The target is a DUF218 domain-containing protein from Candidatus Nealsonbacteria.

Target sequence: MLKKLKLLFECFFNWPFCCSIKPEGKVEDADVIIAPSFGQGKNDPGFSNVDIAGYIFIALMELKNLPLILQWEVESVYSSFLKGLEERPTLHTIKTHHQWWKYLDTYEMLSQAKQIMEQEGWSKPVLVAHSWHLWRAKRVLEKMGINPIIPSGLNIISFDSESTQWWTRNWLFWILREIPARLIHFKRGWI

Starting minibinder: MSEEEELLKIKDVVEIYRKARKNKGKVSDEDLDIAEKILEEAKKSKNRYIQSLYKIVLFYFKK

Co-folded model of the target and the binder:
């Protein structure tokens, strides 16, 4: 009873203002790596996406033969890291909403990732996302019947103060947009 | 030094540290010296990609 009450209290107080998720599962059990982007630069992928790609490249190097499903900003940087290497991982890039005029939001990106997983027969992804984005991304996948592995150390992924996506520039701006994003996702049954 | 050369050196550092972890901390002093020299060069890099990788190596391997 105390454990359930503690979890309920954490969920209630974590919902709008606490965006961290504890590590969960073993990365050795994964069959694919999924990484949504965070922010965007005007003429470059943005520093947060450099960190996401760098995290995959360094911390998950033992998984170098796993296929990757990357949003295009992360993929752009990751492909740069592969220059001069013999490694040829299977790489799927998610570039746009299936309706080209719509913003590629978290739900759309992960929906396309799920479709790729079904086509390829993958079932157990490692989710690599900005730590403040992780809660909603994980919940979207869980609602889709996918229980991702959450690796440790995702807090190394920084905000980019120069991002063209204002809500990704710092933790305070993130909260301002994350609250309505969670409400919309909840209303639509996406979390 | 070119971006590709810097990236290859960072990859060498990661391999050295991974070897140290698998061998229960038994890695030659020569390998560790090589890794530290590469990290000192990476610390001074103006390349944003190298700066990110340097930060992540320190966080993941040397915390």
């Amino acid at each position: 009873m105390l454990k359930k009450l503690k979890l309920l209290f954490e969920c209630f107080f974590n919902w709008p203002f606490c965006c961290s998720i504890k590590p969960e599962g073993k990365v050795e059990d994964a069959d694919v790596i999924i990484a949504p982007s965070f922010g965007q630069g005007k003429n470059d992928p943005g520093f947060s996406n450099v960190d996401i790609a760098g995290y995959i490249f360094i911390a998950l190097m033992e998984l170098k033969n796993l296929p990757l499903i990357l949003q295009w900003e992360v993929e752009s940087v990751y492909s740069s890291f592969l220059k001069g290497l013999e490694e040829r991982p299977t790489l799927h890039t998610i570039k746009t909403h299936h309706q080209w005029w719509k913003y590629l939001d978290t739900y759309e990106m992960l929906s396309q990732a799920k479709q790729i997983m079904e086509q390829e027969g993958w079932s157990k992804p490692v989710l690599v996302a900005h730590s403040w984005h992780l809660w909603r991304a994980k919940r979207v996948l869980e609602k889709m019947g996918i229980n991702p592995i959450i690796p440790s150390g995702l807090n190394i992924i920084s905000f980019d103060s120069e991002s063209t996506q204002w809500w990704t520039r710092n933790w305070l701006f993130w909260i301002l947009r994350e609250i309505p994003a969670r409400l919309i996702h909840f209303k639509r049954g996406w979390i | 030094m070119s971006e590709e050369e810097e990236l290859l050196k960072i990859k060498d550092v990661v391999e050295i540290y991974r070897k140290a972890r698998k061998n229960k901390g038994k890695v030659s002093d020569e390998d560790l010296d090589i890794a530290e020299k590469i990290l000192e060069e990476a610390k001074k890099s103006k390349n944003r990609y190298i700066q990110s990788l340097y930060k992540i190596v320190l966080f993941y391997f040397k915390k």

All structures and binding outcomes here come from computation, and none has been measured.

## Design 1

The short version for K11Q/I56T/F59L: much worse predicted binding. On the binder's third helix, T56 loses isoleucine's packing against target G54 and Y55, and L59 no longer reaches target G153. On the first helix, Q11 adds target F57. The loss of nonpolar contact is a plausible cause, though the mutations cannot be separated.

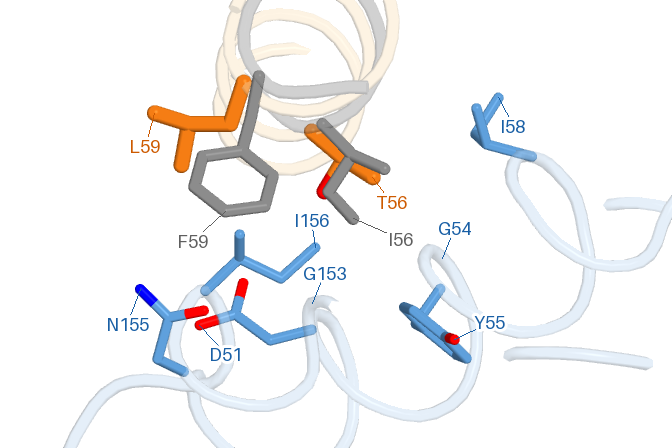
I56T and F59L near target G54, Y55, G153 and I156, with old side chains gray, new ones orange and target residues blue. These views use one predicted model apiece and draw its polar contacts as dashes; a bond that most other predictions lack is treated as absent in the text.

## Design 2

The E15T/K55H/I56V variant is predicted to bind far less tightly than the parent sequence, still the starting design. No reliable complex emerges. In the parent, binder K55 forms a salt bridge with target D51 and hydrogen-bonds to the backbone of target I156, which a shorter, mostly neutral histidine may be unable to do. Valine also trims the well-packed binder I56, while E15 only grazed the target.

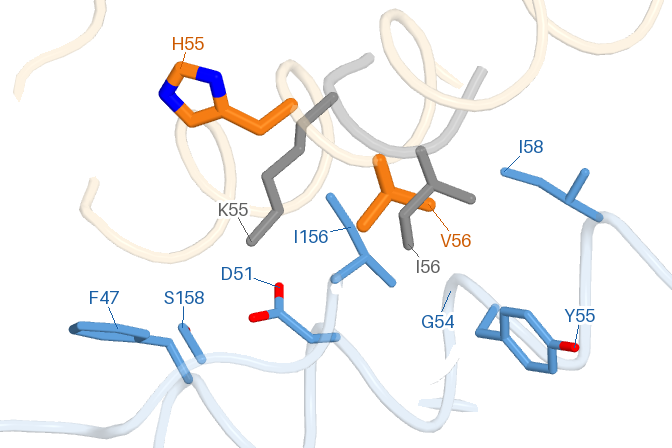
I56V and K55H with target D51, G54, Y55, I58 and I156.

## Design 3

The verdict on R48L/L53V is sharply reduced predicted binding, again without a trustworthy placement. Binder R48 had paired with target D44 and rested on F47, while binder L53 lay against target G54, F57, I58 and F81. Either losing the charge or shortening the leucine could be responsible.

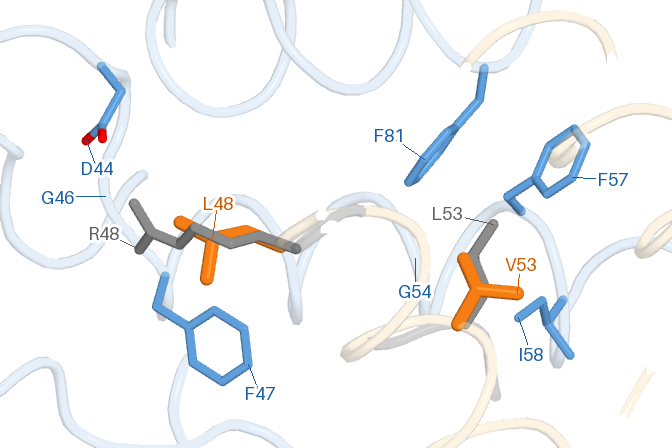
L53V and R48L with target D44, F47, F57, I58 and F81.

## Design 4

With the parent sequence as the baseline, V14A/R18Y raises predicted affinity. On the first helix, A14 keeps valine's contacts with target I58 and M61. Where arginine only brushed the target, Y18 packs against its M61 and hydrogen-bonds to its E62. Binder Y60 also gains a hydrogen bond to the backbone of target G153. The smaller residue and the new ring may together allow a closer fit. This becomes the parent.

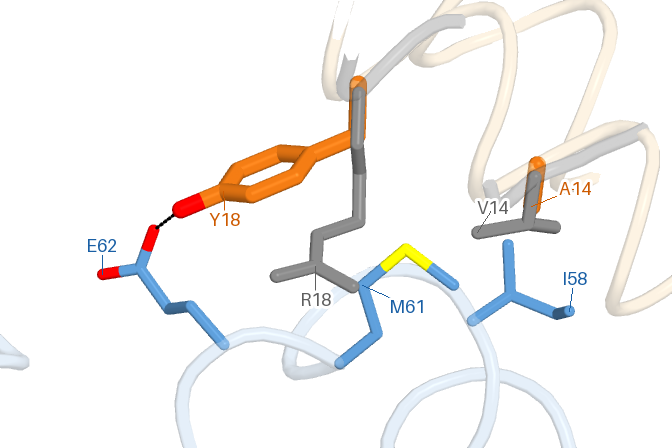
V14A and R18Y with target I58, M61 and E62.

## Design 5

Relative to the new parent, K11R/N47D/V57I is expected to bind about the same. Binder K11 now rests on target F57, and arginine adds a hydrogen bond to that residue's backbone and a salt bridge with target E87. Binder I57 meets target I58 as valine did, and loop position 47 makes no lasting contact. Contacts lost by binder Y49 and Y60 may offset the gains. The parent stays.

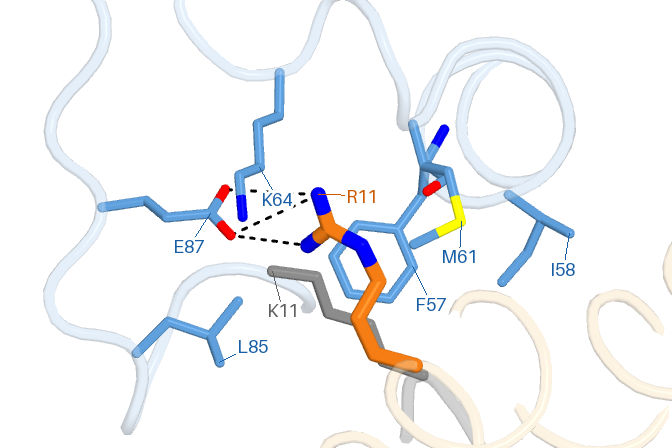
K11R with target F57, K64 and E87.

## Design 6

Predicted binding after K11Y/L53H deteriorates greatly. Binder Y11 spreads across target F57, I58 and F81, but H53 gives up leucine's contacts with both phenylalanines. A polar imidazole probably suits this greasy patch poorly, although the tyrosine may also disturb the fit.

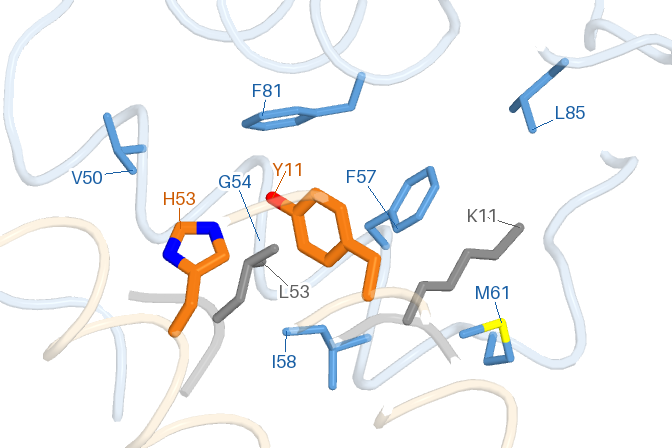
L53H and K11Y with target G54, F57, I58 and F81.

## Design 7

For L7M/I56T, the short version is that modelled binding is much worse. On the first helix, M7 retains leucine's contact with target F81, whereas T56 again loses target G54. Suspicion falls on the threonine, which puts a hydroxyl on a largely nonpolar surface and has now appeared in two large predicted drops.

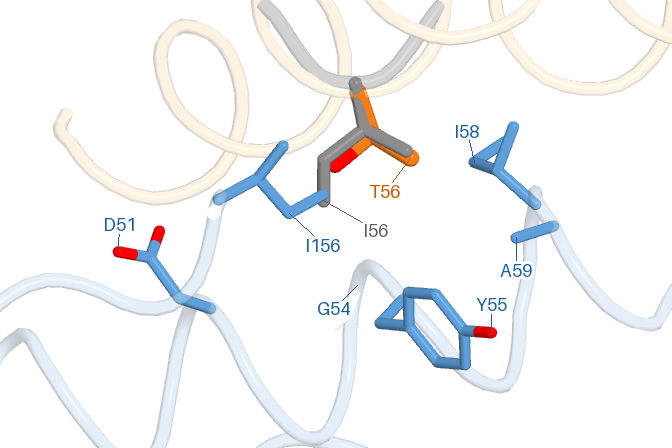
I56T with target G54, Y55, I58 and I156.

## Design 8

The K55M variant is expected to bind less tightly than the parent. Methionine loses both the salt bridge to target D51 and the hydrogen bond to the backbone of target I156, which it now only skims. Since methionine is similar in length to lysine, this single mutation points to the charged amino group as the useful part.

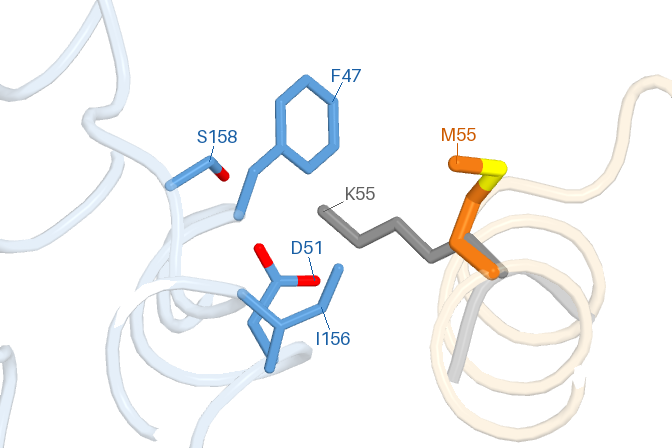
K55M with target D51 and I156.

## Design 9

The computed verdict on L53I/Y60A is greatly reduced binding. Binder I53 keeps target I58 and F81 but loses G54 and F57, suggesting that shape matters as well as hydrophobicity. Binder A60 touches only target A59, giving up tyrosine's packing on Y55 and G153 and its backbone hydrogen bonds to S152 and G153. Either mutation could account for the drop.

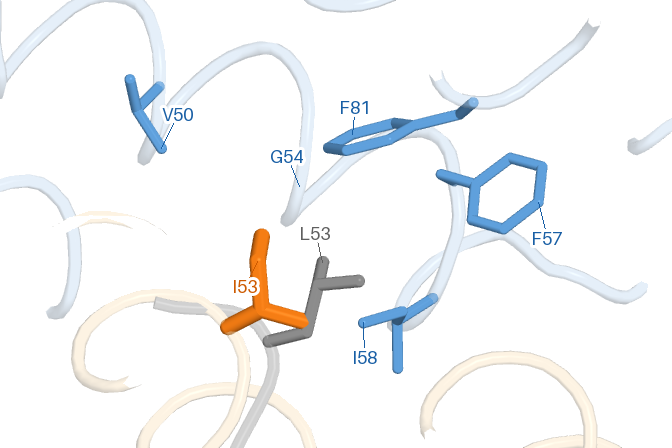
L53I with target G54, F57, I58 and F81.

## Design 10

Against the parent baseline, L53A lowers predicted affinity. Alanine reaches only target I58, leaving G54, F57 and F81 behind, and binder A14 and V57 lose their own contacts with I58. With no accompanying mutation, this is direct evidence that the predictions favor leucine's bulk here.

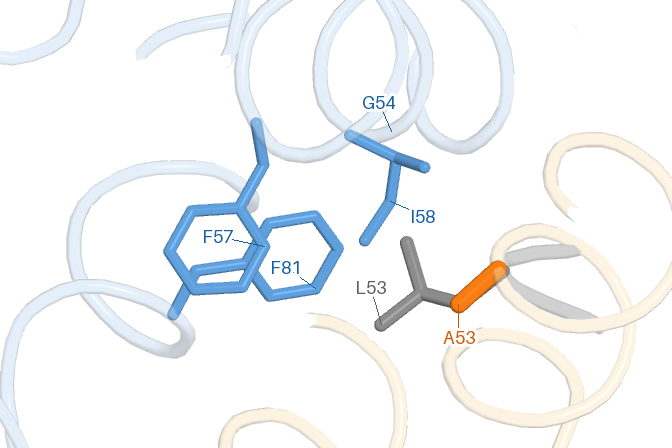
L53A with target G54, F57, I58 and F81.

## Design 11

Compared with the parent, L53A/F61E is predicted to bind worse. Binder A53 hardly reaches target I58, and E61 abandons the contact phenylalanine made with that same residue. Binder Y60 loses its backbone hydrogen bonds too. L53A alone also gave a predicted drop, so the glutamate's share is unclear.

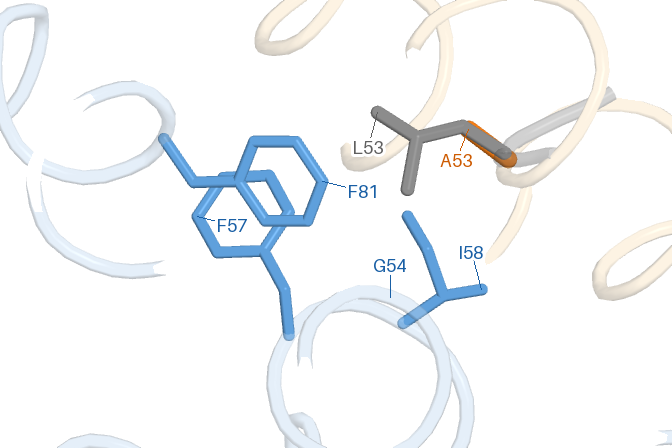
L53A with target F57, I58 and F81.

## Design 12

Modelled binding after K11L/Y18H deteriorates. Binder L11 still lies on target F57. Binder H18 keeps target M61 but trades tyrosine's hydrogen bond with target E62 for one to the backbone of I58, and binder L8 loses target L85. The shorter ring may fit less well, but the leucine could equally be at fault.

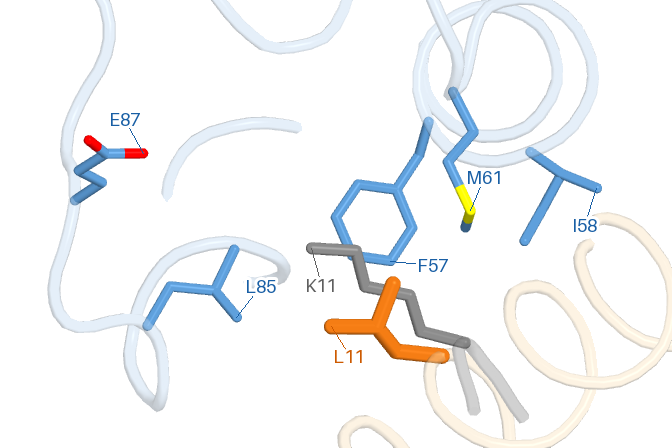
K11L with target F57, I58, M61 and L85.

## Design 13

In short, R48S/K55N/Y60S is expected to bind far worse. There is no dependable model of the complex to inspect. Small polar residues replace long side chains along the third helix that had reached target F47, D51, Y55 and I156. Given the K55M result, losing the lysine probably contributes.

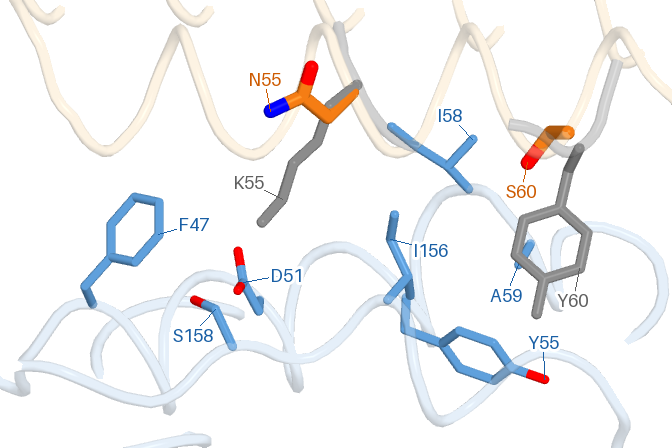
Y60S and K55N with target D51, Y55, A59 and I156.

## Design 14

The Y60K variant is predicted to bind more tightly than the parent. Lysine gives up tyrosine's contacts with target Y55, S152 and G153. It keeps packing on target A59, hydrogen-bonds to that residue's backbone and forms a salt bridge with target E62. Binder I56 meanwhile gains target Y55 and A59. A long, positive side chain seems to suit this acidic edge, offering what the earlier alanine and serine could not. This becomes the parent.

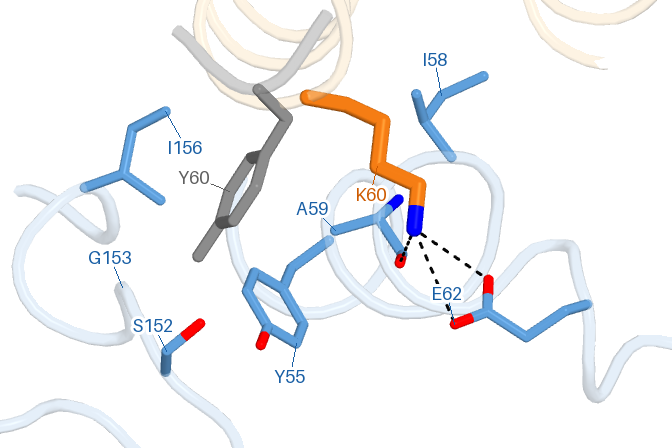
Y60K with target Y55, A59, E62 and G153.

## Design 15

The verdict on K11R/F59W/K62A is essentially unchanged predicted binding. Binder W59 adds target Y55 and S152 to phenylalanine's contacts. Binder R11 pairs with target E87 but sits near the like-charged target K64, and position 62 stays clear of the interface. Binder K60 loses its salt bridge, so gains and losses may cancel. The parent is kept.

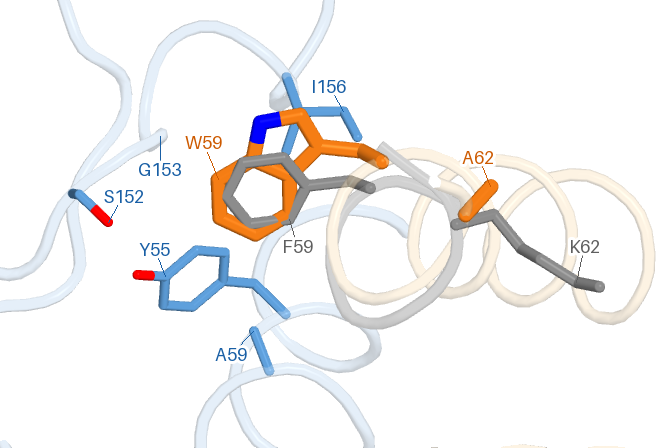
F59W and K62A with target Y55, S152, G153 and I156.

## Design 16

Taking the parent as the baseline, K11R/V57A lowers predicted affinity steeply. Binder R11 packs on target F57 and L85, this time without a salt bridge, and binder position 57 only grazes target I58 before and after. These contacts do not explain the drop. Arginine was tolerated in two other combinations, which casts some suspicion on the alanine.

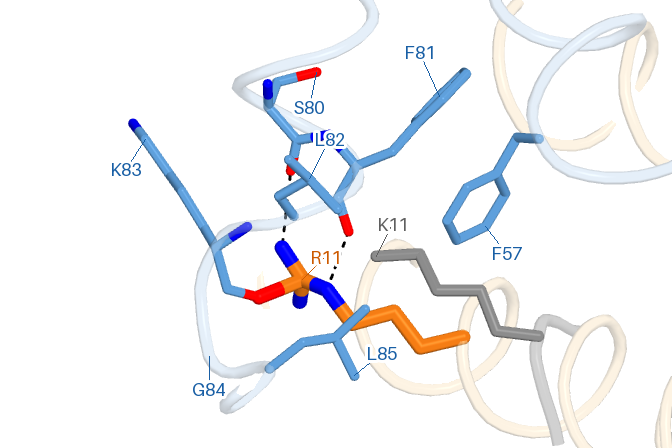
K11R with target F57, F81 and L85.

## Design 17

Relative to the parent, L7M/G25E/L32R is predicted to bind better. Binder M7 meets target F81 as leucine did, while E25 in a loop and R32 on the second helix make no persistent target contact. Binder Y49 regains target S80 and binder L53 regains target I58, but K60 loses its salt bridge and hydrogen bond. The contacts give no clear explanation, and an effect on the binder's own fold is possible. Methionine's presence here further implicates I56T in design 7. This becomes the parent.

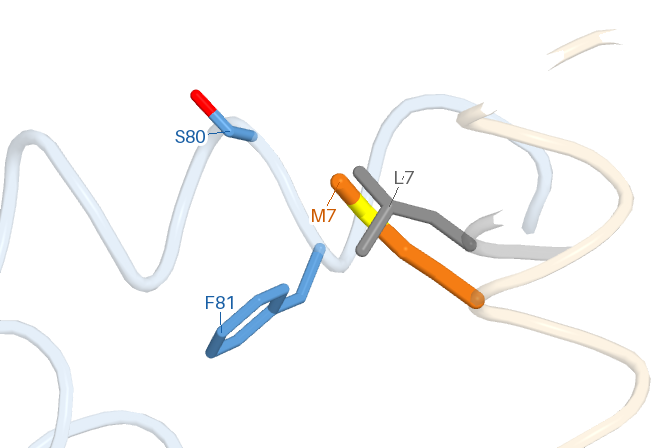
L7M with target S80 and F81.

## Design 18

Predicted binding after L53F/I56L deteriorates. Binder F53 keeps target F57, I58 and F81 but loses G54, while L56 touches the same residues as isoleucine. Binder K60 recovers its polar contacts, yet L8 and Y49 shed some packing. The larger ring may sit awkwardly against the target helix, though the two mutations are not isolated. The parent stays.

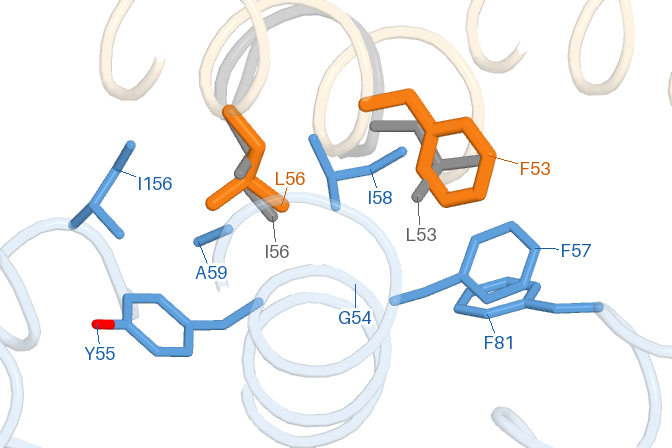
I56L and L53F with target G54, Y55, F57, I58 and F81.

## What the predictions favor

The best design overall is design 17, carrying L7M/V14A/R18Y/G25E/L32R/Y60K. Its interface is modelled with confidence, and it is predicted to bind far better than the start.

Final sequence: MSEEEEMLKIKDVAEIYYKARKNKEKVSDEDRDIAEKILEEAKKSKNRYIQSLYKIVLFKFKK

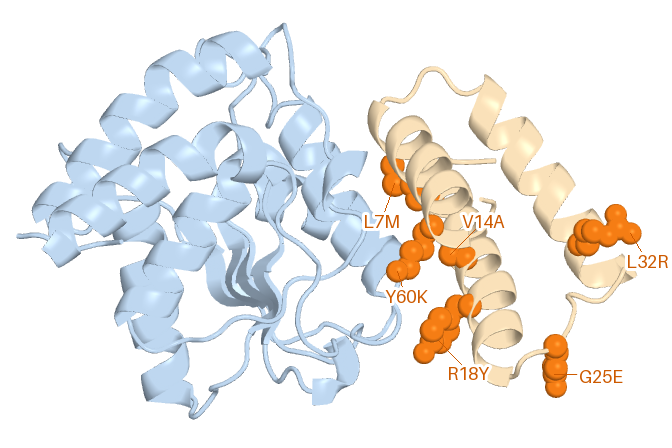
The final complex, with the target pale blue, the binder pale orange and side chains that differ from the start as orange spheres.

The predictions favor a nonpolar core on the binder's third helix, with leucine at 53 against target G54, F57, I58 and F81, and isoleucine at 56 against target G54, Y55, I58 and I156. Every design that alters either fares worse, even with conservative replacements, though only L53A is tested alone. Binder Y49 and F59 flank this core, and tryptophan at 59 appears tolerated.

At the edges, the models prefer lysine at binder 55 for target D51 and the I156 backbone. They also prefer lysine at 60, near target A59 and E62, although its salt bridge is absent from the final model. On the first helix, they favor a small residue at 14 paired with tyrosine at 18 over target M61, and accept leucine or methionine at 7 against target F81.

The changes to avoid, on these predictions, are shrinking the core or making it polar, removing the charge at binder 55 and, less certainly, shortening binder V57. Extra contacts from binder position 11 never coincide with a predicted gain.